Nanobody variants against a ubiquitin-hydrolase Zn-finger-containing protein

The target is a ubiquitin-hydrolase Zn-finger-containing protein from Micrococcaceae.

Target sequence: MENRSNNRPIPGISLSSVPSGTGCLECLSGAEPGWWVHLRRCAQCGHIGCCDSSPSQHASAHARTLGHPVITSYEPEEDWFYETNTKKFFRGPRLPDPQSRPLEQPVPAPAEKVPTDWRERIHR

Starting nanobody, numbered sequentially along the chain: DVQLQASGGGSVQAGGSLRLSCVASQNVSDFETVGWYRQVPGSQRERVALIPGDLTLPAGSVEGRFTISRDNAKNSIYLQMNNLKPEDSAVYYCRAVDYLVYWGQGTQVTVSS

All structures and binding outcomes here are computed predictions, not measurements.

1. The first change to the binder is Pro52Val in CDR2, where the proline rests against the target's Phe89. Predicted affinity rises over the starting design, making this variant the current lead. Valine reaches the target's Trp80 as well as Phe89, and bridging these aromatics probably outweighs losses elsewhere, including the salt bridge from binder Arg45 to target Glu77.

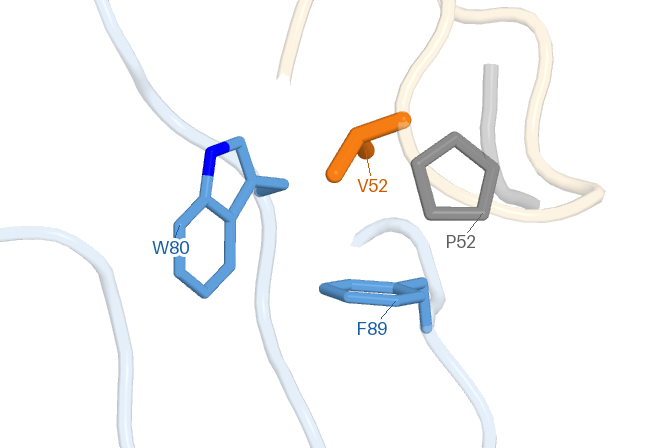
Pro52Val beside the target's Trp80 and Phe89, with the old side chain gray, the new one orange and target residues blue. In every panel, a dashed line is a polar contact in that particular model; the discussion ignores those that don't recur across predictions.

2. Val52Ile/Leu55Val/Leu57Tyr alters CDR2 residues that cover, respectively, the target's Trp80 and Phe89, Phe89 and Phe90, and Asp79 and Arg91. Modelled binding is greatly diminished against the current lead. No reliable docking emerges, so there are no new contacts to read and no single change to blame.

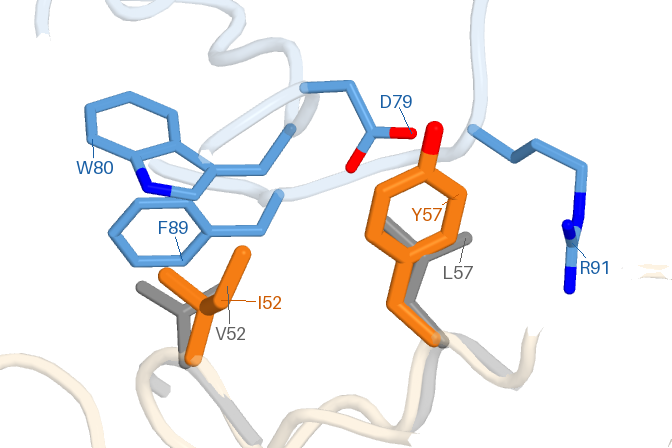
Leu57Tyr and Val52Ile laid onto the earlier pose, near the target's Asp79, Trp80, Phe89 and Arg91.

3. Asp98Ser/Tyr99Arg/Leu100Phe moves to CDR3. Asp98 grazes the target's His38, and Leu100 its Val107, Trp118 and Arg119. Tyr99 lies against target Trp118 and Ile122 and hydrogen-bonds to Arg124 and, via backbone, His38. The prediction makes this binder far worse at holding the target. Phe100 gains Trp118 and Arg119, but Arg99 keeps only Ile122, a loss that may contribute.

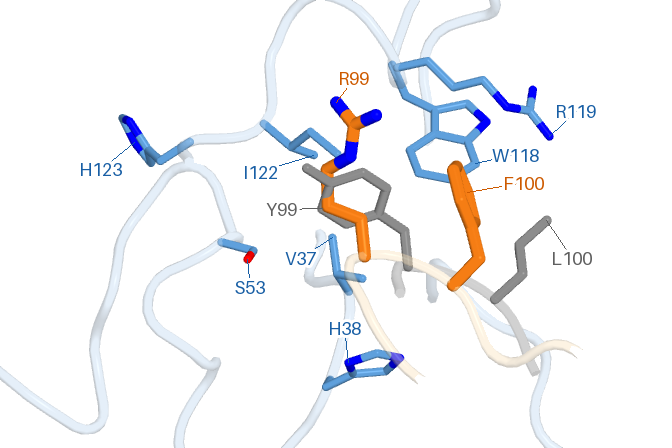
Tyr99Arg and Leu100Phe with the target's His38, Trp118, Arg119 and Ile122.

4. Arg95Val replaces the CDR3 arginine that forms a salt bridge with the target's Glu78. Afterwards, computed affinity is much lower than the current lead's. The complex has no dependable pose, suggesting that this charge pair, which a short neutral valine cannot make, helps position the binder.

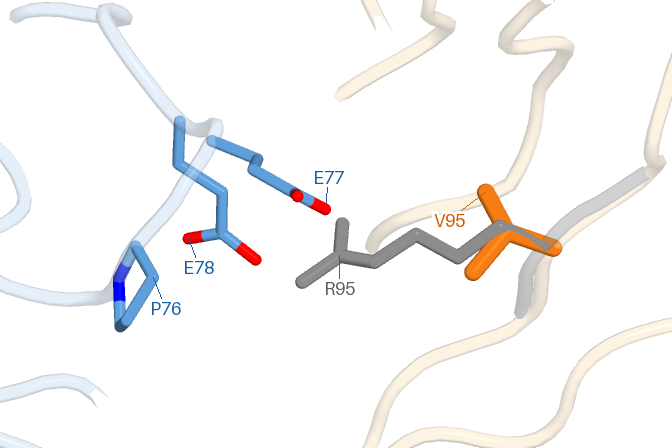
Arg95Val laid onto the earlier pose, beside the target's Pro76, Glu77 and Glu78.

5. In Leu57Glu/Pro58Lys/Tyr99His, Leu57 starts against the target's Asp79 and Arg91, Pro58 has a backbone hydrogen bond to Arg91, and Tyr99 engages His38, Trp118, Ile122 and Arg124. If tested, the variant should fall far behind the current lead. Glu57 still touches Arg91 but sits near the like-charged Asp79, Lys58 has no stable partner, and His99 keeps the packing without the hydrogen bonds. Any of these could matter.

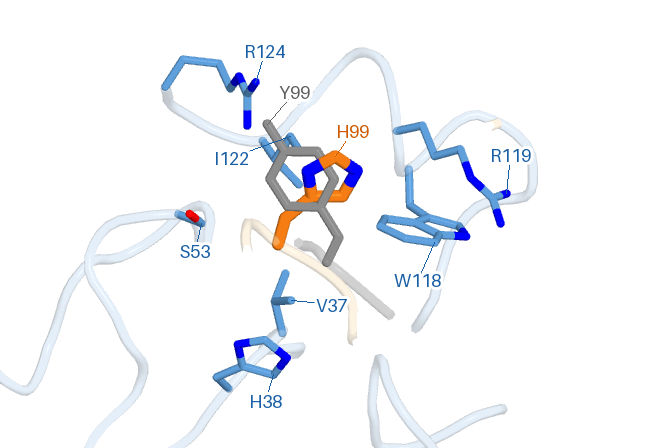
Tyr99His among the target's His38, Trp118, Ile122 and Arg124.

6. Leu57Phe alone puts a ring where the binder's leucine meets target Asp79 and Arg91. The predicted binding is sharply weakened. Phenylalanine reaches the target's Trp80, Phe90 and Arg91, but binder Leu55 loses target Phe90 and binder Trp103 loses target Glu77. The ring seems to disturb the existing fit.

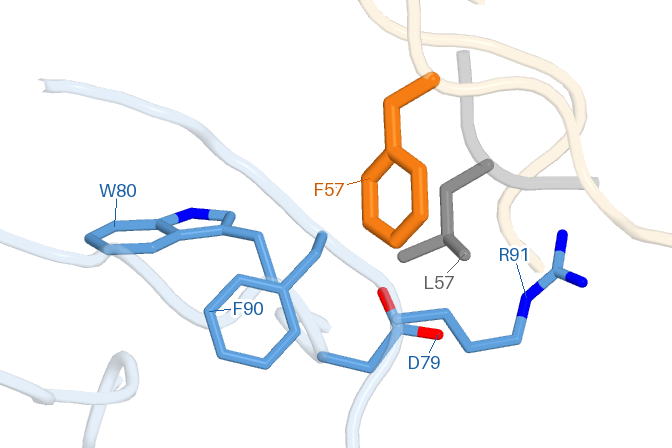
Leu57Phe with the target's Asp79, Trp80, Phe90 and Arg91.

7. Gly53Asn adds a side chain to a CDR2 glycine that only brushes the target's Phe89. Predicted affinity decreases relative to the current lead. The asparagine finds no lasting contact, although binder Arg45 regains target Glu77. A polar group may be unrewarded beside this aromatic surface, but the contacts give no clear cause.

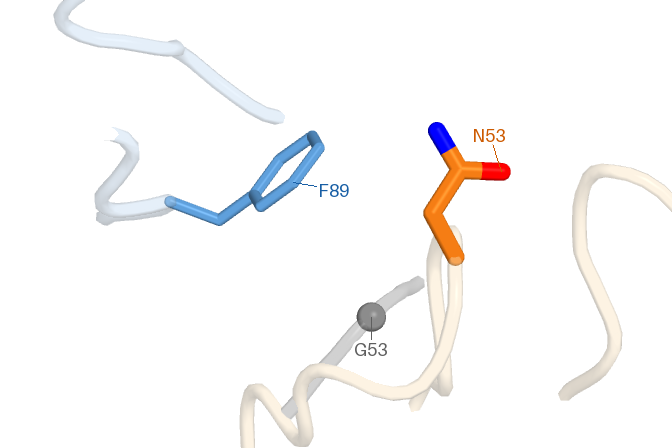
Gly53Asn near the target's Phe89.

8. Arg95Gln exchanges the binder's partner for target Glu78 for a fairly long, polar, uncharged residue. Modelled binding is greatly diminished. As with valine, no convincing pose results, so hydrogen-bonding capacity apparently cannot substitute for arginine's charge and reach.

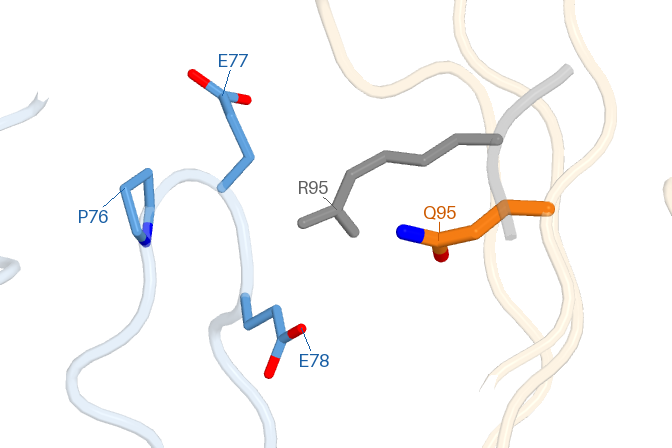
Arg95Gln by the target's Pro76, Glu77 and Glu78.

9. Leu50Ile shifts the branch point of a CDR2 residue in marginal contact with the target's Asp79 and Trp80. According to the prediction, the binder holds the target less well. Isoleucine is just as marginal, and binder Leu57 even gains target Trp80, so the contacts do not explain the drop.

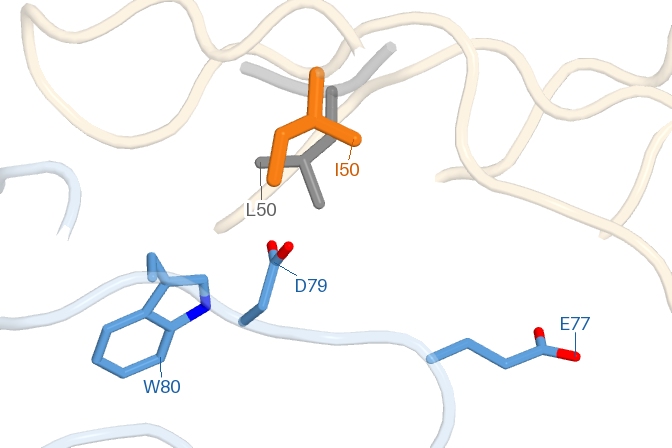
Leu50Ile near the target's Glu77, Asp79 and Trp80.

10. Val52Met/Leu57Trp/Arg95Tyr changes the residues facing, in turn, the target's Trp80 and Phe89, Asp79 and Arg91, and Glu78. The expected affinity is much lower than the current lead's. Docking is again uncertain. Losing Arg95 could suffice, given the earlier single changes, so little can be said about methionine or tryptophan.

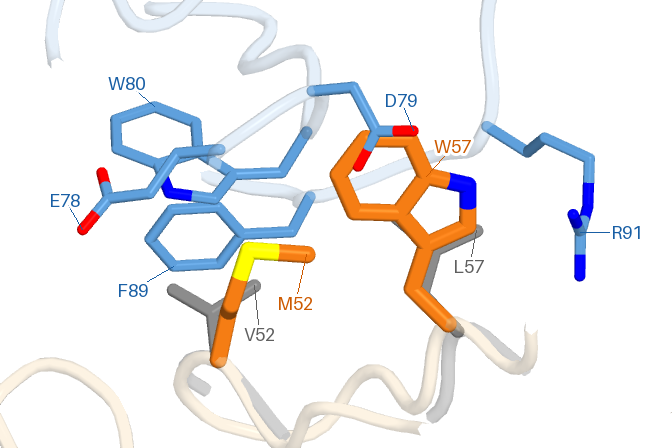
Leu57Trp and Val52Met laid onto the earlier pose, among the target's Asp79, Trp80, Phe89 and Arg91.

11. Gly53Ala/Asp98Leu/Tyr99Arg combines light contacts, Gly53 with target Phe89 and Asp98 with target His38, with Tyr99's hold on His38, Trp118, Ile122 and Arg124. It should come out about level with the current lead, which stays. Ala53 settles against Phe89, Leu98 has no steady partner, and Arg99 lies along Ile122 and Arg124. Binder Arg47 gains target Glu77 while binder Glu32 loses target Arg40. Arg99 also appeared in variant 3, so its effect seems to depend on the accompanying changes.

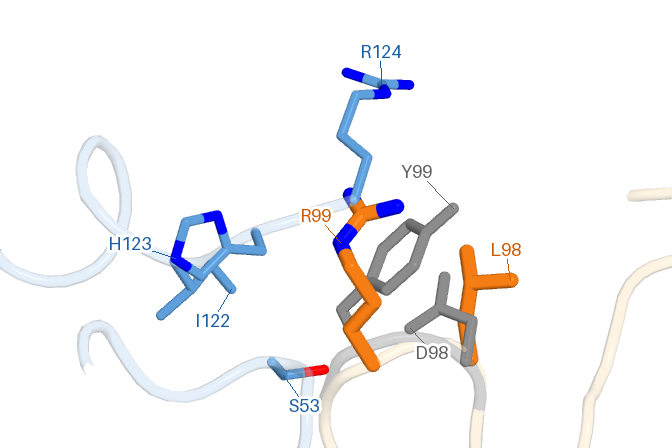
Tyr99Arg and Asp98Leu, with the old binder laid onto the new pose, near the target's Ile122, His123 and Arg124.

12. Leu57Arg introduces a positive charge where the leucine sits between the target's Asp79 and Arg91. Computed binding is sharply weakened. The new arginine pairs with Asp79 but crowds the like-charged Arg91, and binder Tyr99 loses its backbone hydrogen bond to target His38. Repulsion and a shifted fit plausibly outweigh the new salt bridge.

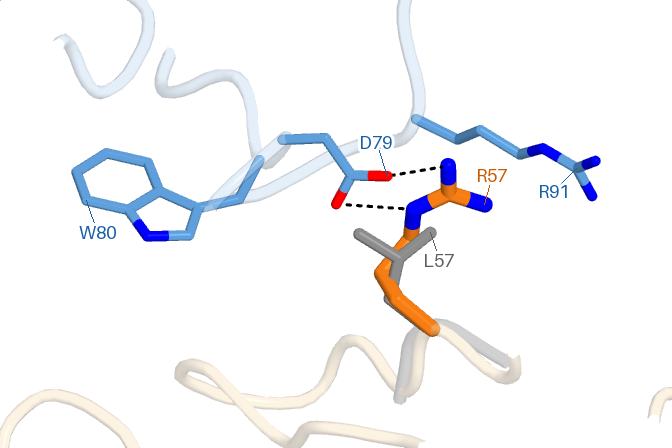
Leu57Arg with the target's Asp79, Trp80 and Arg91.

13. Val97Arg lengthens a CDR3 residue that scarcely reaches the target's His38 and Glu78. Predicted affinity increases, and this variant becomes the current lead. Arginine lies against both, hydrogen-bonding to His38 and forming a salt bridge with Glu78. These bonds apparently more than pay for approaching the target's positive Arg40.

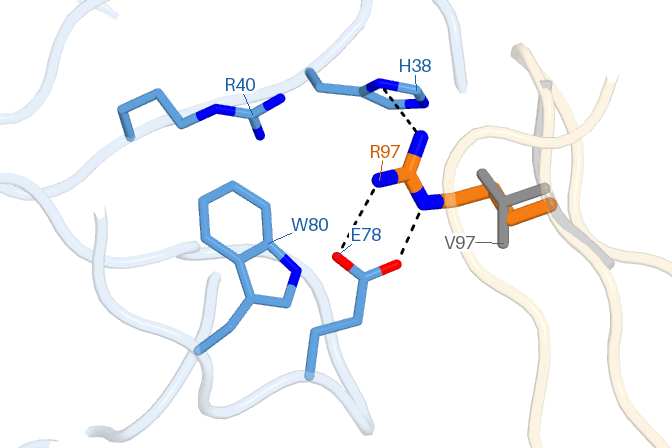
Val97Arg among the target's His38, Arg40, Glu78 and Trp80.

14. Pro58Ile/Tyr99Leu/Leu100Arg is built on that lead, in which Pro58 has its backbone bond to target Arg91, Tyr99 engages target Val37, His38, Trp118 and Ile122, and Leu100 touches target Val107. Modelled binding is roughly preserved, and the lead stays. Ile58 only skims Arg91, and Arg100 approaches the target's like-charged Arg119. Leu99 retains Trp118, Ile122 and the backbone bond to His38, suggesting that a large aliphatic residue can do much of tyrosine's job.

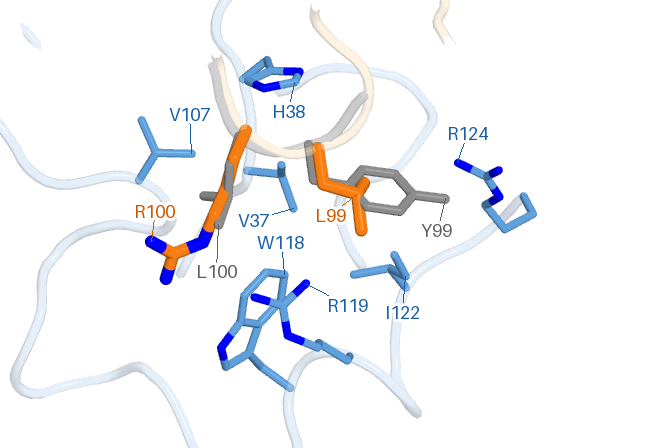
Tyr99Leu and Leu100Arg with the target's His38, Val107, Trp118, Arg119 and Ile122.

15. In Leu50Glu/Leu57Trp/Asp98Lys, Leu50 lightly contacts target Asp79 and Trp80, Leu57 now rests on both and on Arg91, and Asp98 grazes target His38. The prediction makes the binder worse at holding the target. Trp57 and Lys98 keep their predecessors' partners, but Glu50 brings negative charge close to Asp79, and binder Tyr37 loses packing against target Glu77. Repulsion is a plausible contributor, though not isolated.

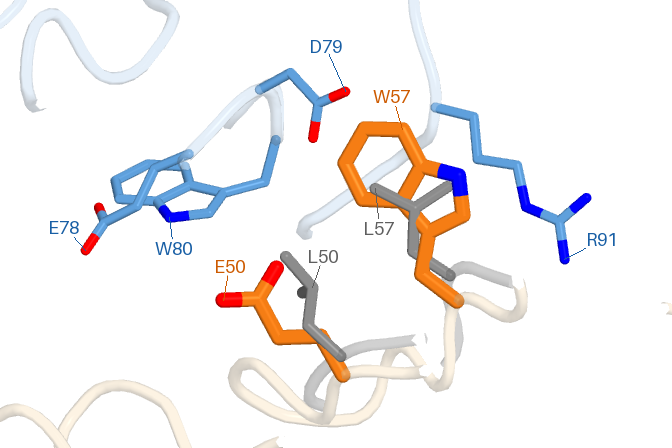
Leu57Trp and Leu50Glu beside the target's Glu78, Asp79, Trp80 and Arg91.

16. Leu50Arg/Asp98Ser/Tyr99Val again changes the light contacts at 50 (target Asp79 and Trp80) and 98 (target His38), together with the tyrosine over target Val37, Trp118 and Ile122. Afterwards, expected affinity is much lower. Arg50 forms a salt bridge with Asp79 and Ser98 stays peripheral, but Val99 loses Ile122, binder Tyr37 lets go of target Glu77, and binder Glu32 nears the like-charged target Glu78. Those costs may together outweigh the bridge.

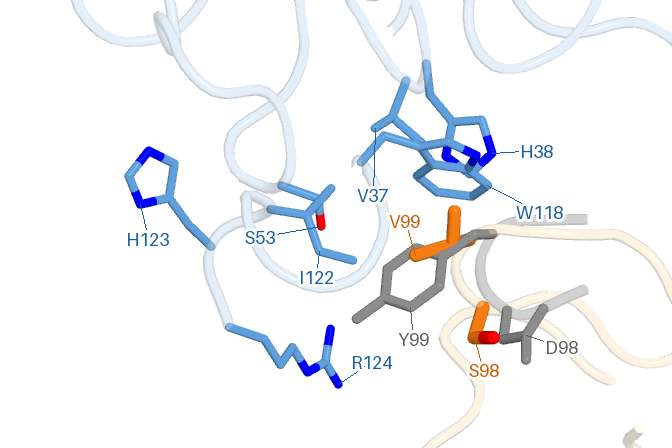
Tyr99Val and Asp98Ser near the target's Val37, His38, Trp118 and Ile122.

17. Leu57Asp/Asp98Leu/Leu100Phe replaces Leu57, against target Asp79, Trp80 and Arg91; Asp98, at the edge of target His38; and Leu100, against target Val107. It should come out ahead of the current lead, and its changes are kept. Asp57 forms a salt bridge with Arg91 despite the nearby Asp79, Leu98 remains peripheral, and Phe100 moves onto target Trp118. Both the bridge and the aromatic contact could help, but neither is tested alone.

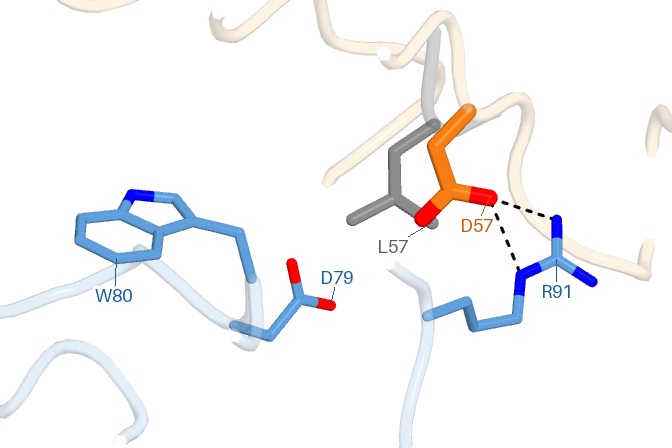
Leu57Asp with the target's Asp79, Trp80 and Arg91.

The best design overall carries Pro52Val/Leu57Asp/Val97Arg/Asp98Leu/Leu100Phe. It is predicted to bind far better than the start, with a confidently modelled interface.

Final sequence: DVQLQASGGGSVQAGGSLRLSCVASQNVSDFETVGWYRQVPGSQRERVALIVGDLTDPAGSVEGRFTISRDNAKNSIYLQMNNLKPEDSAVYYCRARLYFVYWGQGTQVTVSS

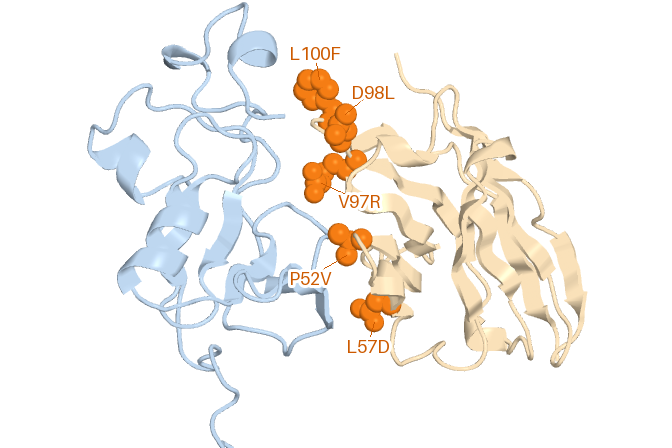
The final complex, with the target pale blue, the binder pale orange and side chains that differ from the start as orange spheres.

The predictions favor, above all, positive charge facing the target's acidic Glu77–Asp79 loop. Binder Arg95 and Arg97 converge on Glu78, and every replacement of Arg95 loses a reliable pose. From the framework, Tyr37, Arg45 and Trp103 hold target Glu77, while Arg47 pairs with target Asp79.

On either side, they favor hydrophobic contact. Binder Val52 and Leu55 cover the target's Trp80, Phe89 and Phe90, while Tyr99 and Phe100 meet its Trp118, with Tyr99 also reaching Ile122 and His38. Leucine at 99 appears tolerable. The target's Arg91 takes acidic partners, binder Asp57 and Glu63, and a backbone bond from Pro58, although the support for Asp57 comes only from a combined variant.

The predictions disfavor phenylalanine or arginine at binder position 57, asparagine at 53 and isoleucine at 50; no variant replacing Leu50 matches the lead. An added salt bridge or ring is not enough in itself, and seems to pay only when the surrounding fit survives.